# A nanobody against an alanine racemase domain, edit by edit

The surface this nanobody covers is made of helices and neighbouring loops, with exposed leucines set among charged and polar side chains. It belongs to an alanine racemase N-terminal domain-containing protein from Pseudomonadota.

Target: MELFQVIHSVDRPKVAQTIARLAQEMGHCPEVFLQINTGEEPQKAGVMPSEADAFVAEARALDLPLRGLMCIPPVEEEPSLHFALLAKIAERNGLSGLSMGMSGDFESAIALGATHIRVGSAIFGERAYG

Starting nanobody: QVQLAETGGGLVQPGGARTLSCAASESILFFGEGGWYRQAPGKPRELVAEIFRGGSKLYGDSLKGRFTISRDNAANTVNLQMNNLAPEDTALYYCNALIGIGRRGVFYWGQGTQVTVSS

Structures and outcomes alike are computed predictions, unconfirmed by experiment. Each mutant is made from the best design so far, the baseline, and compared with it. Numbering is sequential along each chain, and residues belong to the nanobody unless marked as the target's.

## 1. F52L and K57D

In CDR2, F52 rests against target P49, S50 and L85, while K57 grazes target S50. What is the predicted effect of F52L and K57D on binding?

Strongly negative, so the baseline stays. No reliable pose emerges. Either the lost ring or the reversed charge could be responsible.

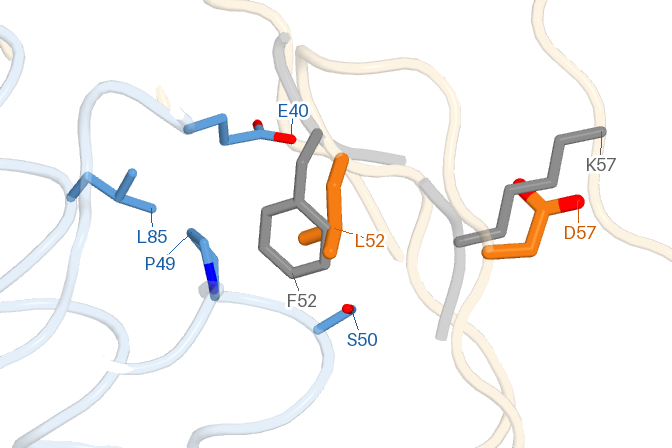
F52L and K57D near target E40, P49, S50 and L85, with old side chains gray, new ones orange and target residues blue. These views use one predicted model apiece and draw its polar contacts as dashes; the text goes by what most predictions agree on, which may be fewer bonds.

## 2. R103Y, R104D and G105L

In CDR3, R103 and G105 make backbone hydrogen bonds to target S80, and R104 brushes target S80 and L81. Do these edits predict a stronger binder, a weaker one or no change?

A weaker one. L105 contacts target S80 and L81, but Y103 and D104 find no lasting partner, and both backbone bonds disappear. Y37, R53 and L98 also lose contacts with target K88, E40 and L81, respectively, suggesting that the wider interface shifts.

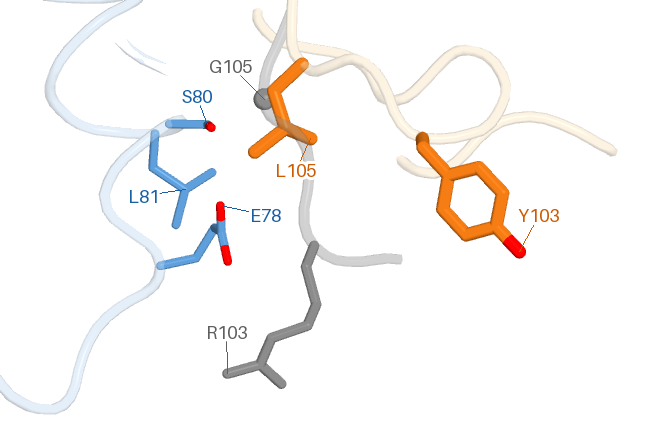
G105L and R103Y beside target E78, S80 and L81.

## 3. F52I and R53K

F52 covers target P49, S50 and L85. Its neighbour R53 makes a backbone hydrogen bond to target E40, a salt bridge with target E77 and a hydrogen bond to target H82. Are F52I and R53K neutral for predicted binding?

No, they are highly detrimental, and the nanobody cannot be placed with confidence. Hydrophobicity and charge are preserved, so side-chain shape probably matters at one or both positions.

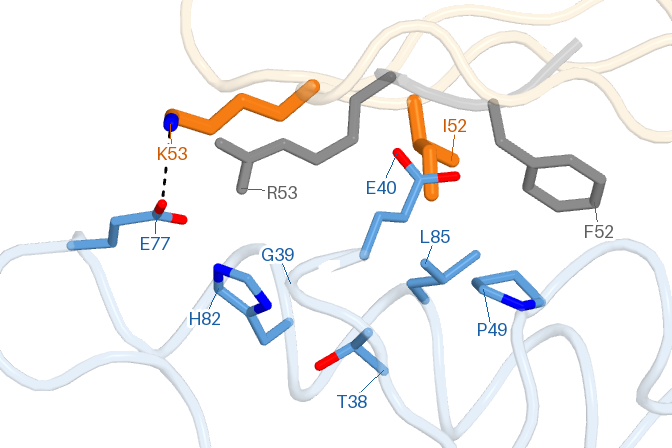
F52I and R53K among target E40, P49, E77, H82 and L85.

## 4. F52L

Here only the ring lying against target P49, S50 and L85 is replaced. Is F52L good or bad for predicted binding?

Very bad. Again there is no trustworthy pose, so this edit does severe damage even without K57D. Branched leucine likely cannot reproduce the broad, flat contact of phenylalanine.

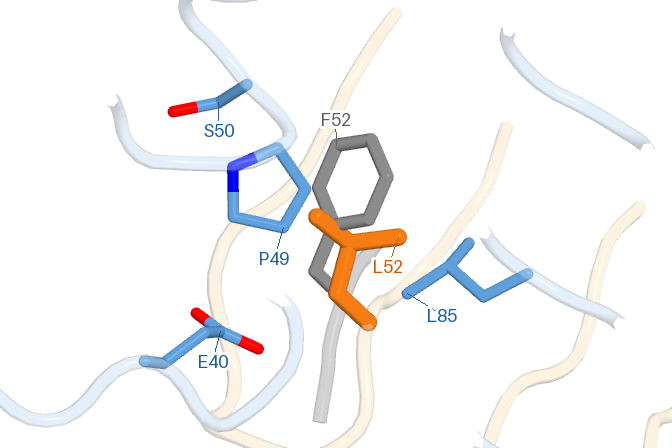
F52L with target E40, P49, S50 and L85.

## 5. L58N

L58, in CDR2, makes only glancing contact with target S50, D53 and R92. How does L58N compare with the baseline in predicted affinity?

It outperforms the baseline and replaces it. N58 forms a hydrogen bond to target D53, and an amide plausibly suits this polar patch better than leucine does. Elsewhere, L98 gains contact with target L85, while E50 loses its salt bridge to target K88 and sits near the like-charged target D53.

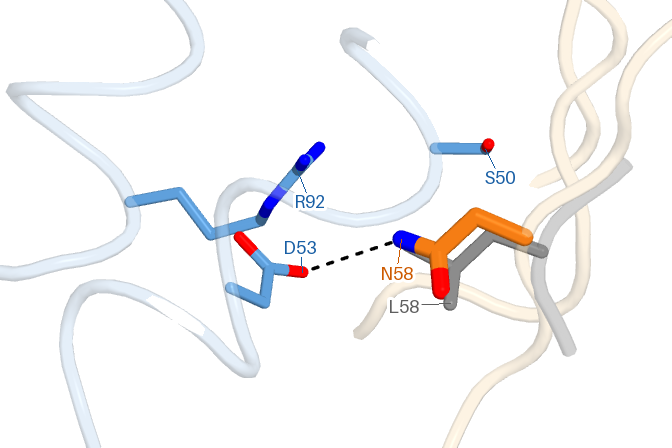
L58N beside target S50, D53 and R92.

## 6. R103N

R103 holds target S80 through a backbone hydrogen bond. What does R103N do to modelled binding?

The effect is neutral, and the edit is not kept. N103 leans on target E78 instead of bonding to target S80, so one contact may offset the other.

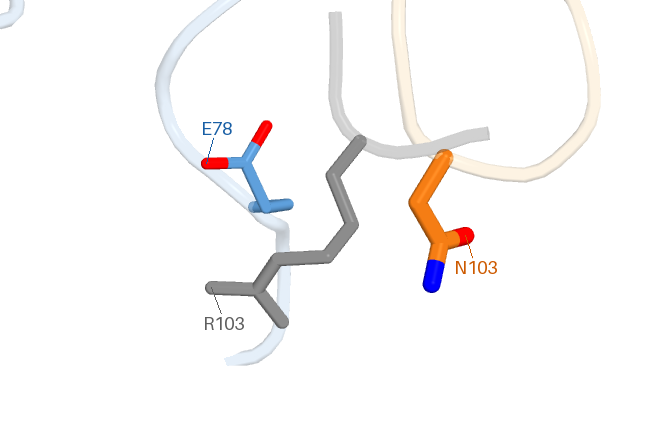
R103N near target E78, with the old binder laid onto the new pose.

## 7. G54R and G100L

G54 in CDR2 has a backbone hydrogen bond to target E40, and G100 in CDR3 skims target L81. Where does the prediction put this mutant: stronger, weaker or unchanged?

Stronger, and both edits carry forward. R54 keeps the backbone bond, lies against target E40, hydrogen bonds to the backbone of target G39 and forms a salt bridge with target E77. L100 and R103 both gain contact with target E78. The added side chains probably help by covering more of the acidic loops, though their separate contributions are unknown.

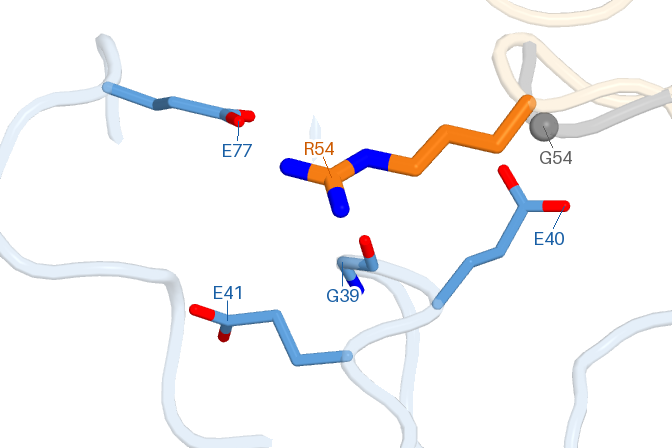
G54R with target G39, E40, E41 and E77.

## 8. F30S, R53S and S56G

In this baseline, F30 of CDR1 touches target L81. R53 has its backbone bond to target E40 and its salt bridge with target E77, and S56 hydrogen bonds to target E40. Is shrinking all three neutral for predicted binding?

No, it is beneficial, and this mutant becomes the baseline. S30 has no persistent contact, while S53 and G56 both make backbone bonds to target E40. The contacts do not readily explain the gain, which comes despite losing some packing and a salt bridge.

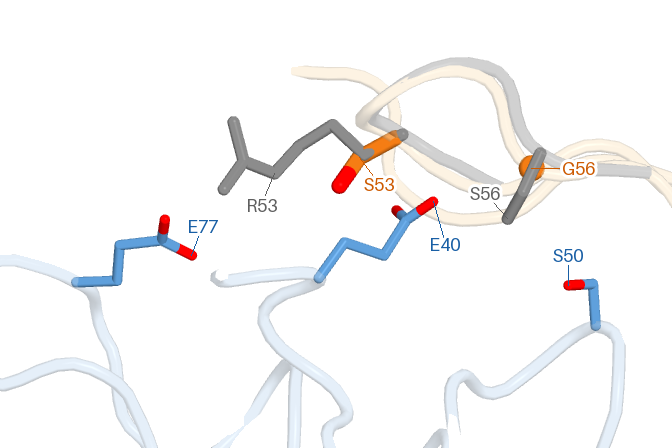
R53S and S56G near target E40, S50 and E77.

## 9. R54M

R54 lies along target E40, makes a backbone bond to it and pairs with target E77. Is R54M expected to be good or bad for binding?

Neither, so arginine stays. M54 loses the salt bridge but keeps both contacts with target E40. A long, flexible side chain may matter more here than a positive charge.

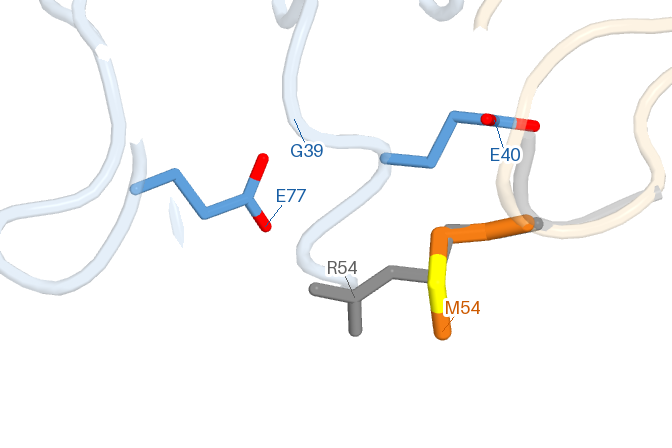
R54M beside target G39, E40 and E77.

## 10. E33G, K57R and N96R

E33 in CDR1 touches target L85 and forms a salt bridge with target K88, to which N96 in CDR3 also hydrogen bonds. K57 only just reaches target S50. What effect do these edits have on computed binding?

A strongly negative one, with no dependable pose. A likely cause is that target K88 loses two partners and faces a new positive charge, but no single edit can be blamed.

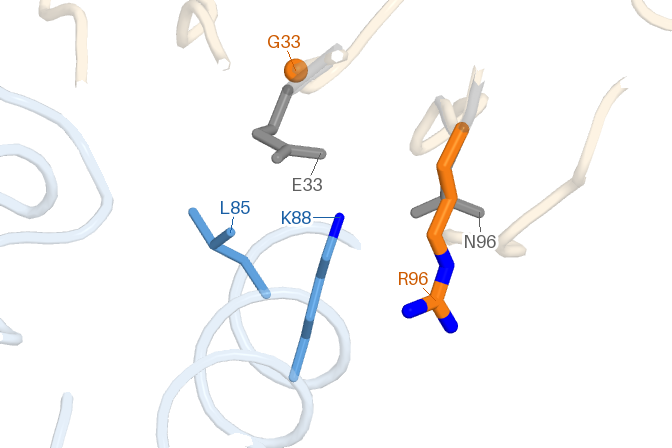
N96R and E33G near target L85 and K88, with the mutant laid onto the earlier design's pose.

## 11. R103K, G105P and V106Y

R103 touches target E78, both R103 and G105 make backbone bonds to target S80, and V106 has no regular partner. Is this CDR3 mutant predicted to bind more strongly, more weakly or about the same?

About the same, so the baseline holds. K103 keeps the contacts of arginine. P105, lacking an amide hydrogen, loses its bond but nestles against target S80, A84 and L112, while E33 adds packing against target K88. The extra packing may compensate for the missing bond.

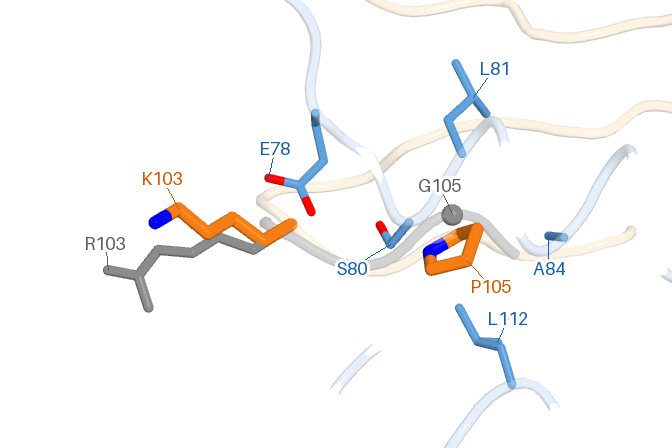
G105P and R103K with target E78, S80, L81, A84 and L112.

## 12. E50Y, R54L and N58Y

E50 forms a salt bridge with target R92 and sits near the like charge of target D53, the hydrogen-bond partner of N58. R54 engages target E40 and E77. Are these CDR2 edits neutral for modelled binding?

No, they are severely detrimental, leaving the pose uncertain. Two bulky tyrosines may crowd the polar patch and disrupt its pairings, though R54L could also contribute.

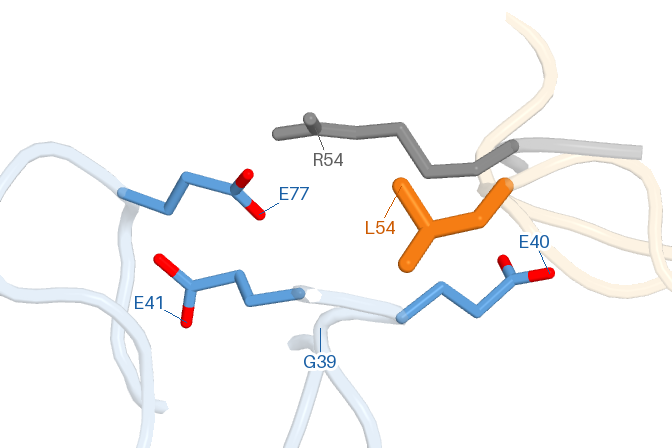
R54L near target G39, E40, E41 and E77, with the mutant laid onto the earlier design's pose.

## 13. F52Y

F52 still sits against target P49, S50 and L85. Is adding a hydroxyl to its ring good or bad for predicted binding?

Bad. Y52 touches the same residues, while E50 regains its salt bridge with target K88 and is no longer close to target D53. These contacts do not account for the decline. Perhaps the hydroxyl is costly to accommodate on a largely nonpolar patch.

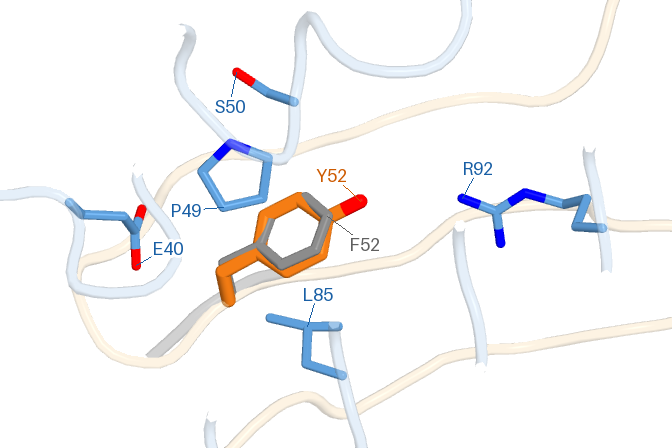
F52Y among target E40, P49, S50, L85 and R92.

## 14. F52Y and S53G

Next to the F52 contact with target P49, S50 and L85, S53 makes a backbone bond to target E40. How does editing both compare with the baseline in expected affinity?

It falls short. Y52 and G53 preserve those contacts, and E50 changes partners as in the previous mutant. Any flexibility from glycine appears insufficient to make up for the tyrosine.

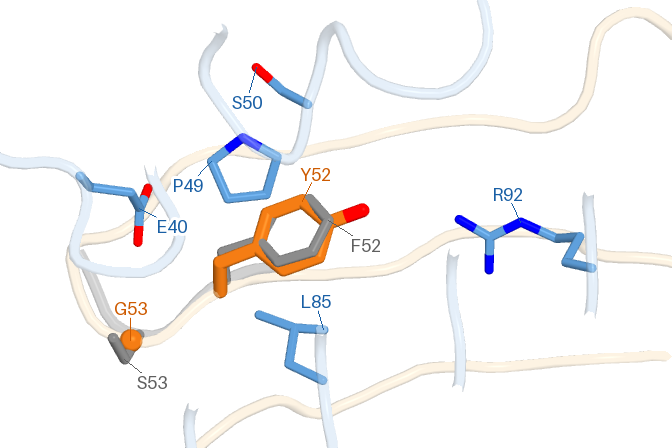
F52Y and S53G with target E40, P49, S50, L85 and R92.

## 15. R54W

R54 offers packing and a backbone bond to target E40, plus a salt bridge to target E77. What is the predicted effect of R54W on binding?

Negative. W54 keeps the contacts with target E40 and loses the salt bridge. Methionine gives up that same bridge without evident cost, so the bulk or rigidity of tryptophan is the likelier problem.

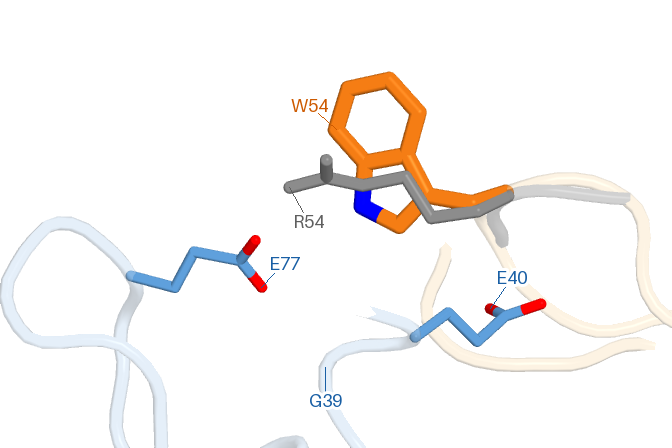
R54W beside target G39, E40 and E77.

## What this target wants from a binder

The best design carries F30S, R53S, G54R, S56G, L58N and G100L. It has a confidently modelled interface and is predicted to bind far better than the starting nanobody.

Final nanobody: QVQLAETGGGLVQPGGARTLSCAASESILSFGEGGWYRQAPGKPRELVAEIFSRGGKNYGDSLKGRFTISRDNAANTVNLQMNNLAPEDTALYYCNALILIGRRGVFYWGQGTQVTVSS

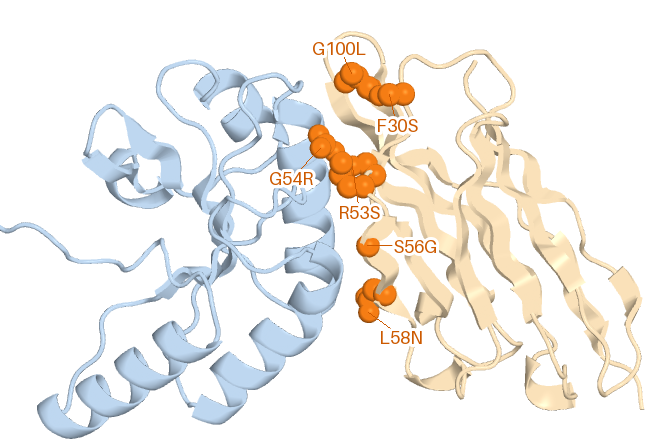
The whole final complex, with the target pale blue, the binder pale orange and side chains that differ from the start as orange spheres.

The predictions favor phenylalanine at 52, against target P49, S50 and L85. Tyrosine is worse there and leucine far worse, as is the one mutant containing isoleucine. L98 and L100 add hydrophobic cover over target L81, and F107 over target A84, L85 and K88, although none of these three is tested alone.

Around that core, the favored design supplies polar partners: E33, Y37 and N96 for target K88, E50 for target R92, and N58 for target D53. Only the benefit of N58 is isolated, but combinations that strip partners from the lysine or put tyrosines at 50 and 58 fare very poorly.

At target E40, the predictions favor backbone hydrogen bonds from positions 53, 54 and 56. Small residues suffice at 53 and 56, while 54 suits a long, flexible arginine or methionine better than tryptophan. Positions 103 and 105, near target E78 and S80, tolerate some substitution, but changes that remove both of their backbone bonds at once look best avoided.